Researcher: What surface does the nanobody cover on our target, a type VI secretion protein from Betaproteobacteria, or possibly one domain of it?

Modeller: The site is mostly loops, bordered by helix and strand residues. All the structures and binding effects here are predictions from computer models, not measurements.

Researcher: The target sequence is MQVLALCLAVGGCSMFKPSIKLSSVSFSVASQANDDTPIPIDLVVVDDEELLKKLLALPASQWFEQRAQLQRDFPQALYVWSKELVPGQRLDVADAPVKGRRGAVVLVYAGYSSPGMHRLRLDQQKNVILYLDSQDVRWVSGD

The starting nanobody, numbered sequentially rather than by an antibody scheme, is DVQLQASGGGSVQAGGSLRLSCVASQNVSSMRWTGWYRQVPGSQRERVALIWKGKLLYAGSVEGRFTISRDNAKNSIYLQMNNLKPEDSAVYYCRANRYIAYWGQGTQVTVSS

In silico complex, binder last:
């Protein structure tokens, strides 16, 4: 009864689309990470199940190669926030640019020069600390 | 794939100059960054110079003496090395990145005192 009332109170029955929990992301970049070169970082919000399956199969290099076309093909279901970080940098994003979006998965892609997936899923955590290590990105902490 | 051909190494006395060249098989203007690395036997490769988004980055040990440049028409990356010192002796590698990084073949630089 109360669950049905809450659905009706917020505008009816639609597909279940929970709000993204992610509120903040911090990046710490190791000294001389990525062979001492800048690392492009994309936070990727995906609101389409078929697109998500495709992205979960892509290595980071193929994501960066294809992202412009994917944004044109899925203008309503794909949002990308982009930054480039340098070795030794710390960046705190206290108000993640994806906060408040609904029914979406949030991925981070790190554009390391080495091949690899270099991808993490972030949407189920509220405050995320990521470490950009020498050759890959890893989770340090989150809640 | 990107193919990189480095040349211009050689032997020179301290205080001398050399110019390294690297020709790429694809447009260097489309690379996110291009640069030069060097390696002394028994050590890791170190970044010498990098062009990234129009910015020039140099290792502190070469700043003021080395100049990296790019010629998009010739698909080439250059390293002008002036006032060379014996500690500059190494194998020099060019490197470029579009989506993943590619290495060139090394070219030896030997600086005698």
């Amino acid at each position: 009864m109360q669950v049905l009332a809450l659905c009706l109170a917020v505008g009816g029955c639609s597909m279940f689309k929970p709000s993204i929990k992610l509120s903040s992301v911090s990046f710490s970049v190791a000294s001389q990470a990525n062979d001492d070169t800048p690392i492009p970082i994309d936070l990727v919000v995906v609101d389409d199940e078929e697109l998500l399956k495709k992205l979960l199969a892509l290595p980071a290099s193929q994501w960066f190669e294809q992202r412009a076309q994917l944004q044109r093909d899925f203008p309503q279901a794909l949002y990308v926030w982009s930054k480039e970080l340098v070795p030794g940098q710390r960046l705190d994003v206290a108000d993640a640019p994806v906060k408040g979006r609904r029914g979406a998965v949030v991925l981070v892609y790190a554009g390391y020069s080495s091949p690899g997936m270099h991808r993490l899923r972030l949407d189920q955590q509220k405050n995320v600390i990521l470490y950009l290590d020498s050759q890959d990105v890893r989770w340090v902490s989150g809640d | 794939d990107v193919q990189l051909q480095a040349s211009g190494g050689g032997s020179v006395q301290a205080g001398g100059s050399l110019r390294l060249s690297c020709v790429a098989s694809q447009n260097v203007s489309s690379m996110r960054w291009t640069g030069w690395y060097r390696q002394v036997p028994g050590s890791q490769r170190e970044r010498v110079a990098l062009i990234w988004k129009g910015k020039l980055l140099y290792a502190g040990s070469v700043e003021g003496r080395f100049t990296i440049s790019r010629d998009n028409a010739k698909n080439s990356i250059y390293l002008q090395m002036n006032n060379l010192k014996p500690e500059d002796s190494a194998v020099y590698y060019c490197r470029a990145n579009r989506y993943i990084a590619y290495w060139g073949q090394g070219t030896q630089v030997t600086v005698s005192s």

The first trial makes binder changes L50F in CDR2 and N97F and Y99P in CDR3. Is predicted binding better or worse?

Modeller: The starting design, our baseline, has no reliable pose, so the old residues have no known partners. Predicted binding is worse. The variant cannot be placed reliably either, so no contact explains the drop.

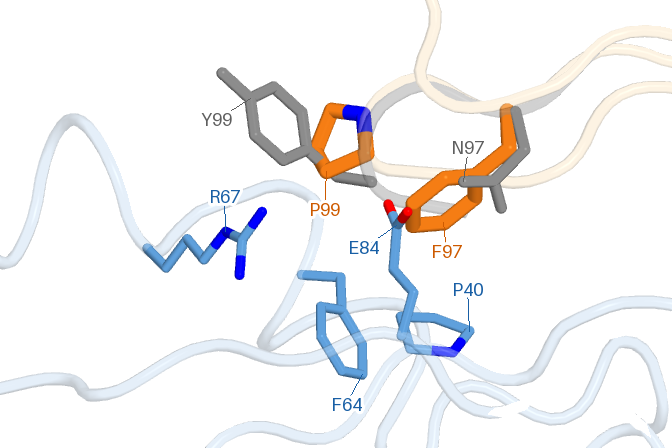
Binder changes Y99P and N97F near target P40, F64, R67 and E84, with the old binder overlaid on the new pose, old side chains gray, new ones orange and target residues blue. Each close-up shows one of several predicted models, with close polar atoms joined by dashes; the discussion ignores those that don't recur across predictions.

Researcher: Do R32K in CDR1 and Y99L do anything to predicted binding?

Modeller: Not really, they come out about neutral. Lysine keeps the positive charge and leucine is still hydrophobic, but the pose stays uncertain. The baseline stands.

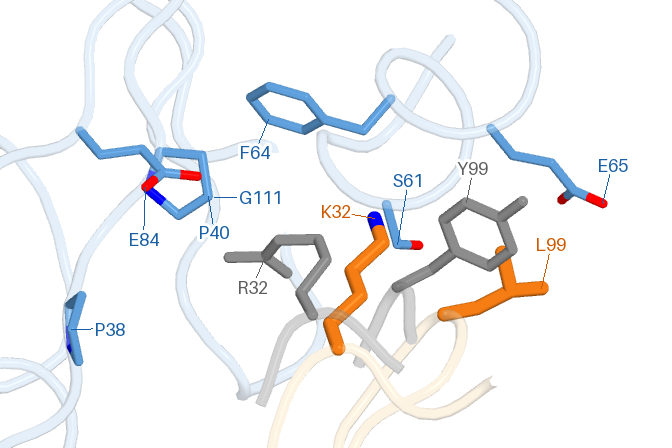
Binder changes Y99L and R32K near target P38, P40, F64 and E65.

Researcher: What is the predicted effect of Y99R alone?

Modeller: Negative. An aromatic ring gives way to a flexible, charged chain, though without a trustworthy pose I cannot say what is lost.

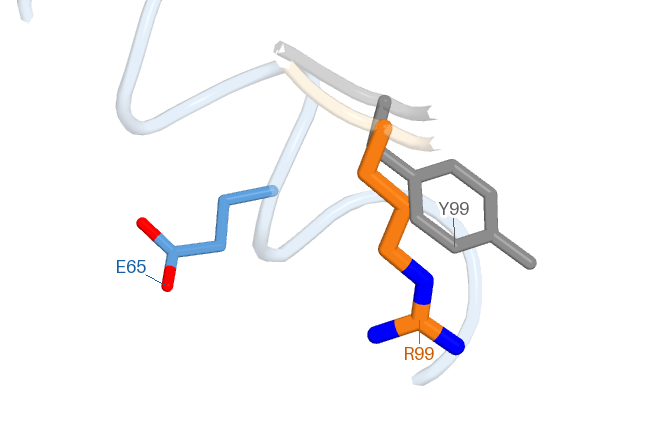
Binder change Y99R near target E65, with the old binder overlaid on the new pose.

Researcher: Does a variant with R32L and Y99M retain, exceed or fall short of the baseline's predicted binding?

Modeller: It falls short. Both new side chains are flexible and hydrophobic, but the binder remains unplaced, and neither change can be singled out.

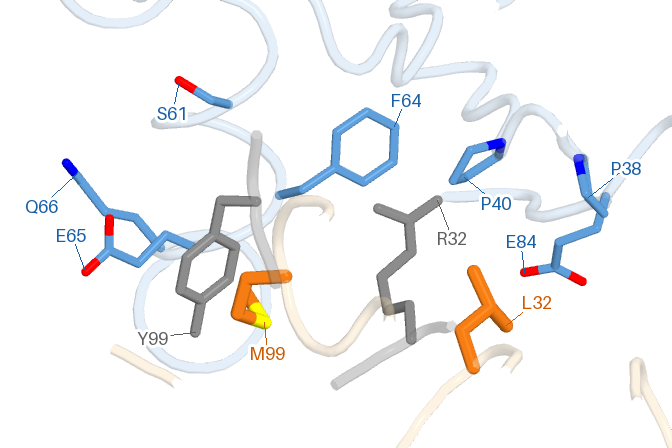
Binder changes Y99M and R32L near target P40, F64, E65 and E84.

Researcher: Do R95K and Y99H, both in CDR3, reduce affinity?

Modeller: Yes, predicted affinity decreases. The pose is still unresolved, so contacts offer no reason, and we keep the starting design.

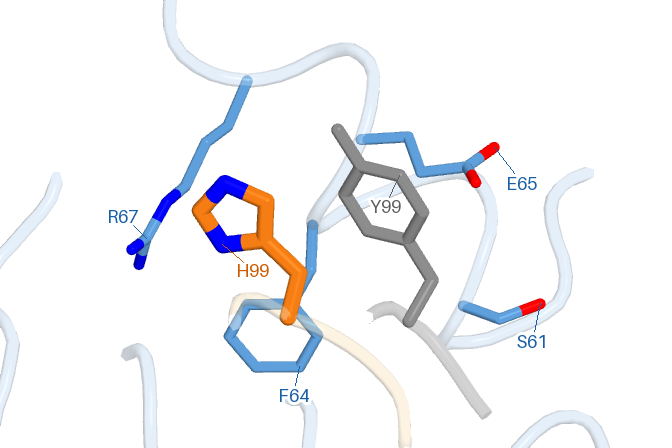
Binder change Y99H near target S61, F64, E65 and R67.

Researcher: Does L50R leave the binder better or worse off?

Modeller: Worse, by prediction. It puts a charge in place of a hydrophobic side chain, but again there is no dependable interface to interpret.

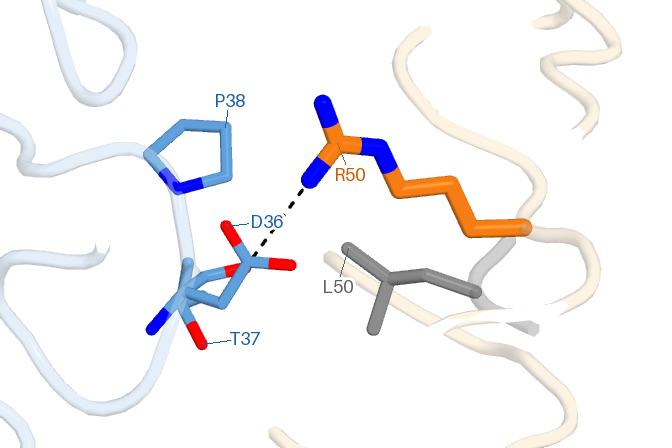
Binder change L50R near target D36, T37 and P38.

Researcher: Does A101G, in CDR3, do anything to binding?

Modeller: The alanine has no assignable contacts. And yes, the change greatly strengthens predicted binding. A credible pose appears, with a backbone-to-backbone hydrogen bond between G101 and target S113. Glycine lacks alanine's methyl group and tolerates more backbone angles, which probably lets the chains approach closely. This becomes the baseline.

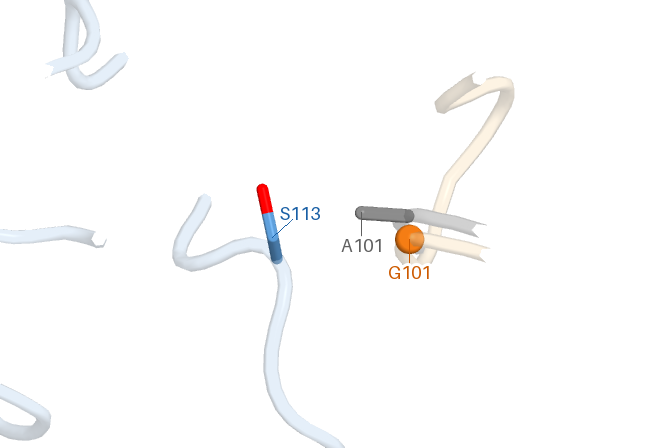
Binder change A101G beside target S113.

Researcher: What is the effect of L57I with R95K?

Modeller: L57, in CDR2, has no lasting contact with the target, while R95 forms a salt bridge with target D35. The predicted effect is positive. K95 keeps that bridge and adds a hydrogen bond to target S113, while I57 stays out of contact. Binder W33 now rests on target P38, and binder W103 on target D35. Lysine's smaller tip may fit better between the loops, though the changes are not separated. Both carry forward.

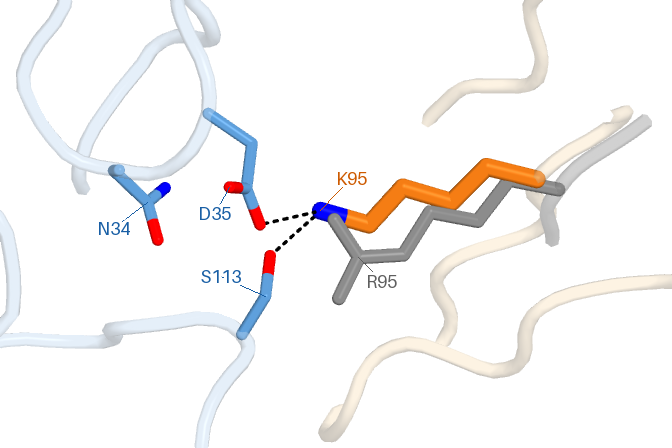
Binder change R95K among target N34, D35 and S113.

Researcher: With T34V, L56K and K95R, does the binder retain, exceed or fall short of that baseline?

Modeller: T34 and L56 make no consistent target contact, and K95 links target D35 and S113. Predicted binding falls far short. Arginine keeps the salt bridge and lies against target D35, but the bond to target S113 goes. Binder W103 leaves target D35, while binder I100 gains target S61. That fits a preference for lysine at 95, although V34 and K56 could matter without touching the target.

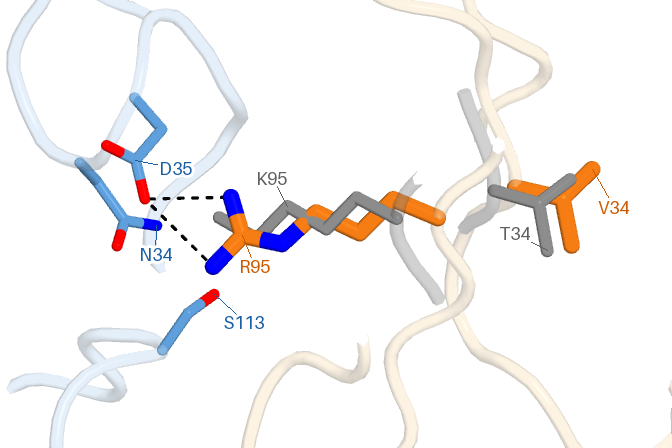
Binder changes K95R and T34V, with target N34, D35 and S113.

Researcher: Do S30D, W52K and L56K reduce affinity?

Modeller: Only W52, in CDR2, engages the target, lying against its P38 and E84 and hydrogen bonding to the latter. No, predicted affinity increases. K52 takes over the salt bridge to target E84 from binder K53. Binder W33 gains a hydrogen bond to that glutamate, binder Y37 gains one to target T37, and binder I57 reaches target P38, although binder W103 loses target D35. Removing the bulky ring may let its neighbours settle closer. D30 and K56 make no steady contact, but all three changes enter the baseline.

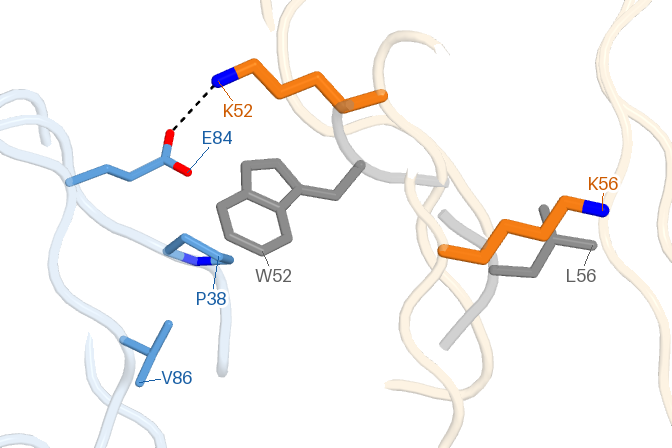
Binder changes W52K and L56K, with target P38, E84 and V86.

Researcher: Is binding better or worse with R32W, I100Q and G101Q?

Modeller: R32 leans on target P40, I100 covers target S113 and P115, and G101 makes the backbone bond to target S113. Predicted binding is much worse. W32 meets target F64 and G111, while binder Y99 loses target S61 and F64, perhaps crowded out. Q100 only grazes target S113, and Q101 lies against it without the backbone bond. Any of these losses could contribute.

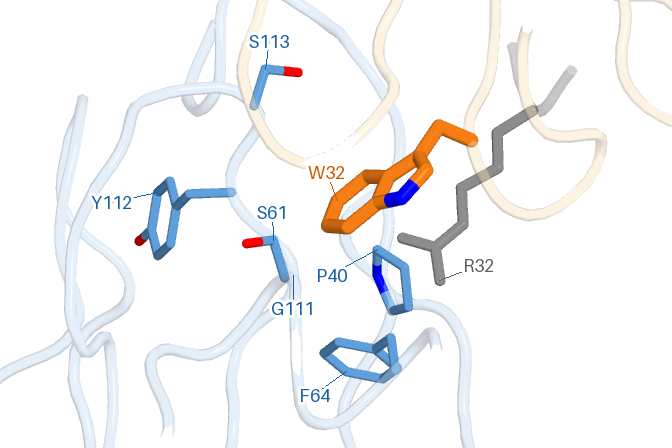
Binder change R32W near target P40, F64, G111 and S113.

Researcher: Do R32L, L50Y and K95Q do anything to binding?

Modeller: R32 touches target P40, L50 sits against target T37, and K95 holds target D35 and S113. Yes, they sharply weaken predicted binding, and the pose becomes unreliable. Neutral glutamine cannot form the salt bridge, a plausible cause, but the larger ring at 50 or the loss of R32 may share the blame.

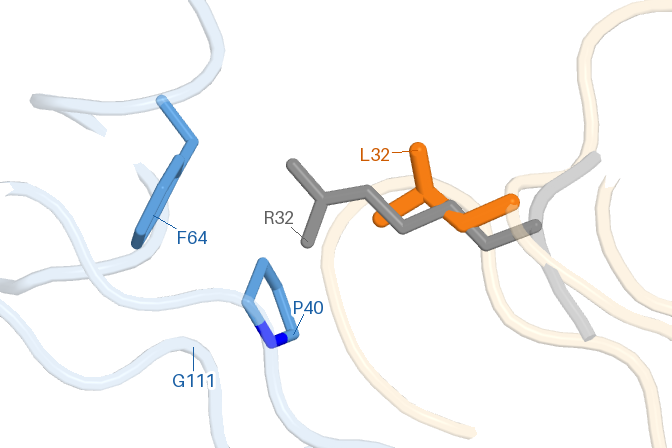
Binder change R32L near target P40, F64 and G111, with the variant overlaid on the earlier pose.

Researcher: What does W33V do?

Modeller: W33, in CDR1, spans target T37, P38 and E84 and hydrogen bonds to that glutamate. The prediction is negative, strongly so. This change alone leaves no dependable pose. Valine has neither the broad ring nor its hydrogen bond donor, so tryptophan probably anchors the interface through shape and polarity together.

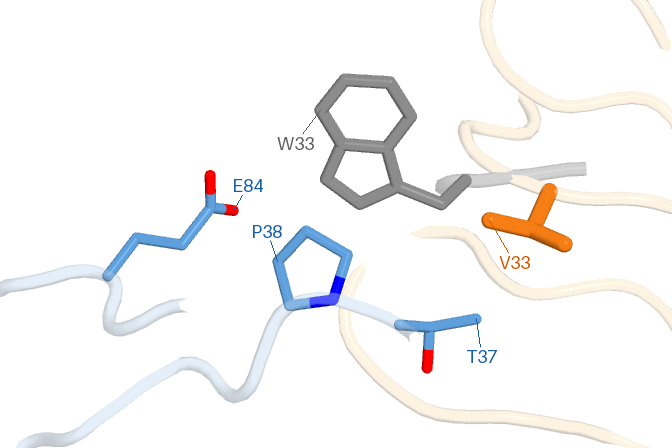
Binder change W33V near target T37, P38 and E84.

Researcher: Does the R32P and I100V variant retain, exceed or fall short of baseline binding?

Modeller: R32 rests against target P40, and I100 against target S113 and P115. It falls short in the prediction. P32 has no lasting contact, and V100 merely brushes target S61, S113, S114 and P115. Both side chains may be too short to fill the space, and proline also constrains the CDR1 backbone.

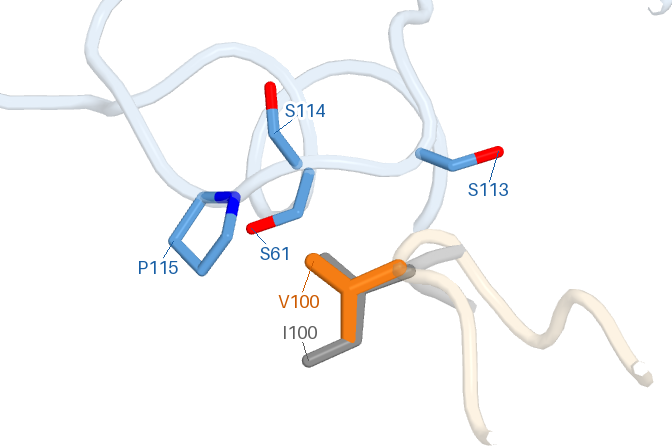
Binder change I100V near target S61, S113, S114 and P115.

Researcher: Does the reversal K52W reduce affinity?

Modeller: K52 is paired with target E84. Yes, predicted affinity decreases. Tryptophan recovers its old contacts with target P38 and E84, and binder K53 resumes the salt bridge. However, binder W33 and Y37 lose their hydrogen bonds to target E84 and T37 respectively, and binder I57 leaves target P38. This isolates position 52, where lysine seems to win by letting its neighbours engage.

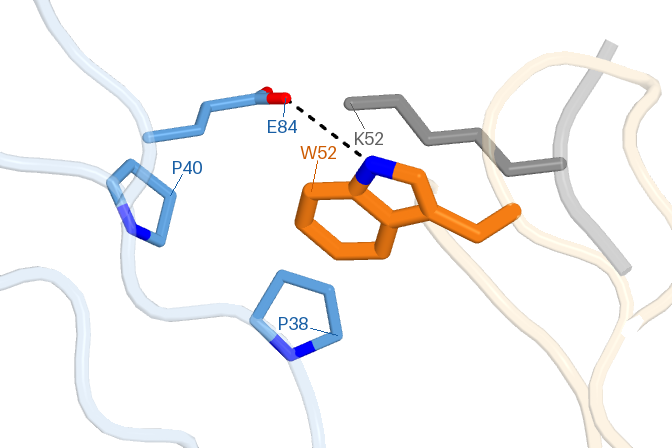
Binder change K52W near target P38, P40 and E84.

Researcher: Do N97R and I100V leave binding better or worse?

Modeller: N97 only skims target S113, while I100 lies on target S113 and P115. Predicted binding is far worse. R97 hydrogen bonds to the backbone of target G111 and Y112 and presses on target S113, while V100 keeps only target P115. Binder W33 and Y37 lose their bonds to target E84 and T37, and binder I57 slips off target P38. The long arginine may shift the whole binder, buying local bonds at a cost elsewhere, though valine could contribute too.

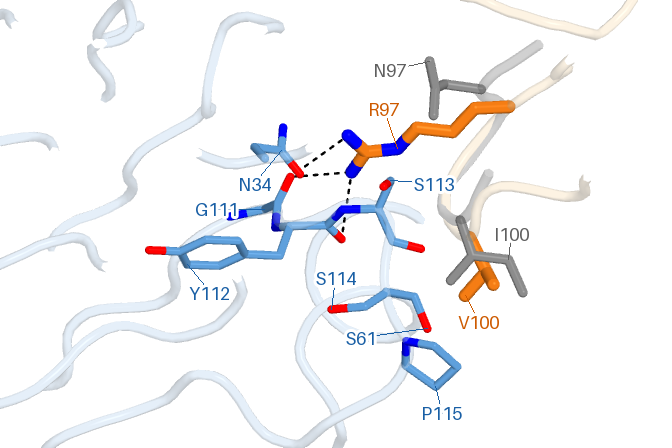
Binder changes N97R and I100V near target G111, Y112, S113 and P115.

Researcher: Do W33R, L50P and G101V do anything to binding?

Modeller: W33 covers target T37, P38 and E84, L50 touches target T37, and G101 bonds to the backbone of target S113. Yes, predicted binding weakens greatly, and no reliable pose remains. The anchoring ring is gone, proline may distort the start of CDR2, and valine adds bulk where even alanine fares poorly. Their shares cannot be separated.

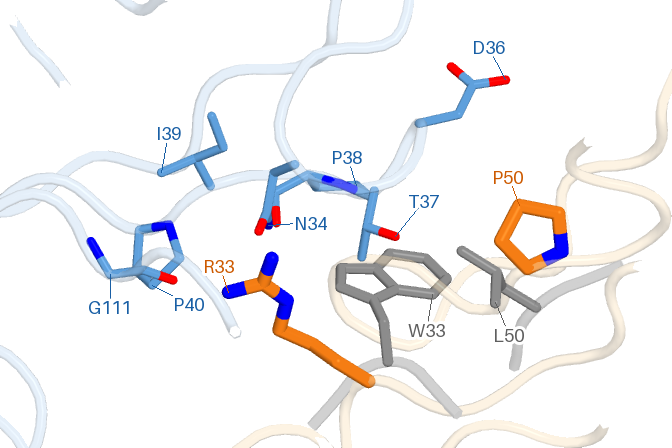
Binder changes W33R and L50P near target D36, T37, P38 and P40, with the variant overlaid on the earlier pose.

Researcher: What is the effect of N97F, Y99G and I100E?

Modeller: N97 grazes target S113, Y99 lies against the target's helical S61, F64 and E65, and I100 covers target S113 and P115. Negative, by a wide predicted margin. The binder adopts a different pose, with F97 just brushing target P38 and neither G99 nor E100 in steady contact. Losing the aromatic and hydrophobic packing probably releases CDR3 from this side of the site.

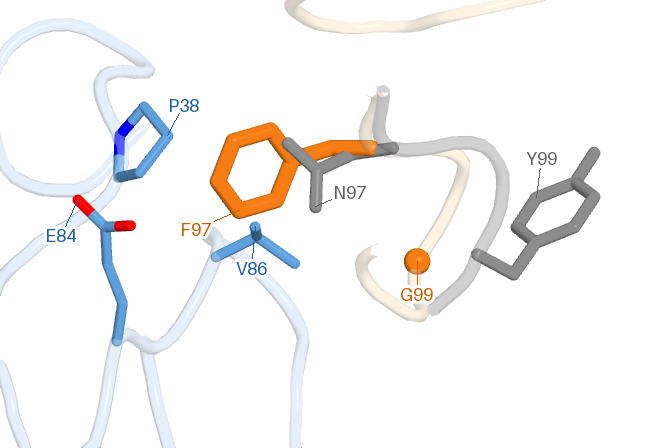
Binder changes Y99G and N97F near target P38, E84 and V86, with the old binder overlaid on the new pose.

Researcher: Which design is best overall?

Modeller: The one carrying S30D, W52K, L56K, L57I, R95K and A101G. It has a confidently modelled interface and is predicted to bind far better than the start.

Its sequence is DVQLQASGGGSVQAGGSLRLSCVASQNVSDMRWTGWYRQVPGSQRERVALIKKGKKIYAGSVEGRFTISRDNAKNSIYLQMNNLKPEDSAVYYCKANRYIGYWGQGTQVTVSS

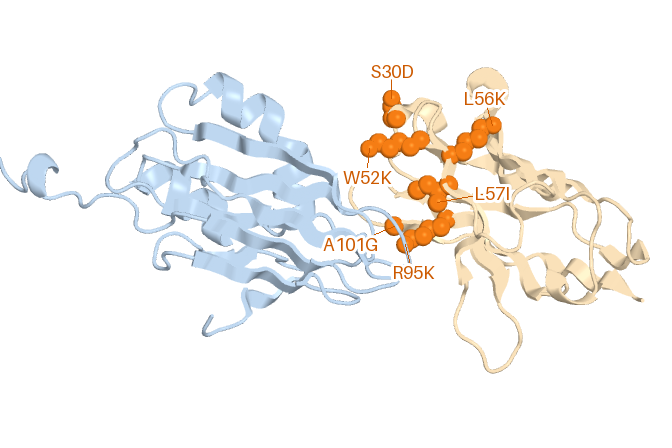
The final complex, with the target pale blue, the binder pale orange and side chains that differ from the start as orange spheres.

Researcher: So what does this target want from a binder?

Modeller: The predictions favor positive charges facing its acidic residues: binder K95 at target D35, K52 at target E84 and framework R47 at target D36. Binder Y37 adds hydrogen bonds to target T37 and the backbone of target D35, though neither framework residue is varied here.

They also favor tryptophan at 33 over target T37, P38 and E84, and glycine at 101 for the backbone bond to target S113. With less direct evidence, they favor aromatic Y99 against the helix, hydrophobic I100 against target P115, and L50, I57 and R32 resting on target T37, P38 and P40 respectively.

They argue against shrinking 33, returning tryptophan to 52 or putting a side chain at 101. Combinations that neutralize 95, enlarge 97 or shorten 100 also fare poorly in the models, even when they add new contacts.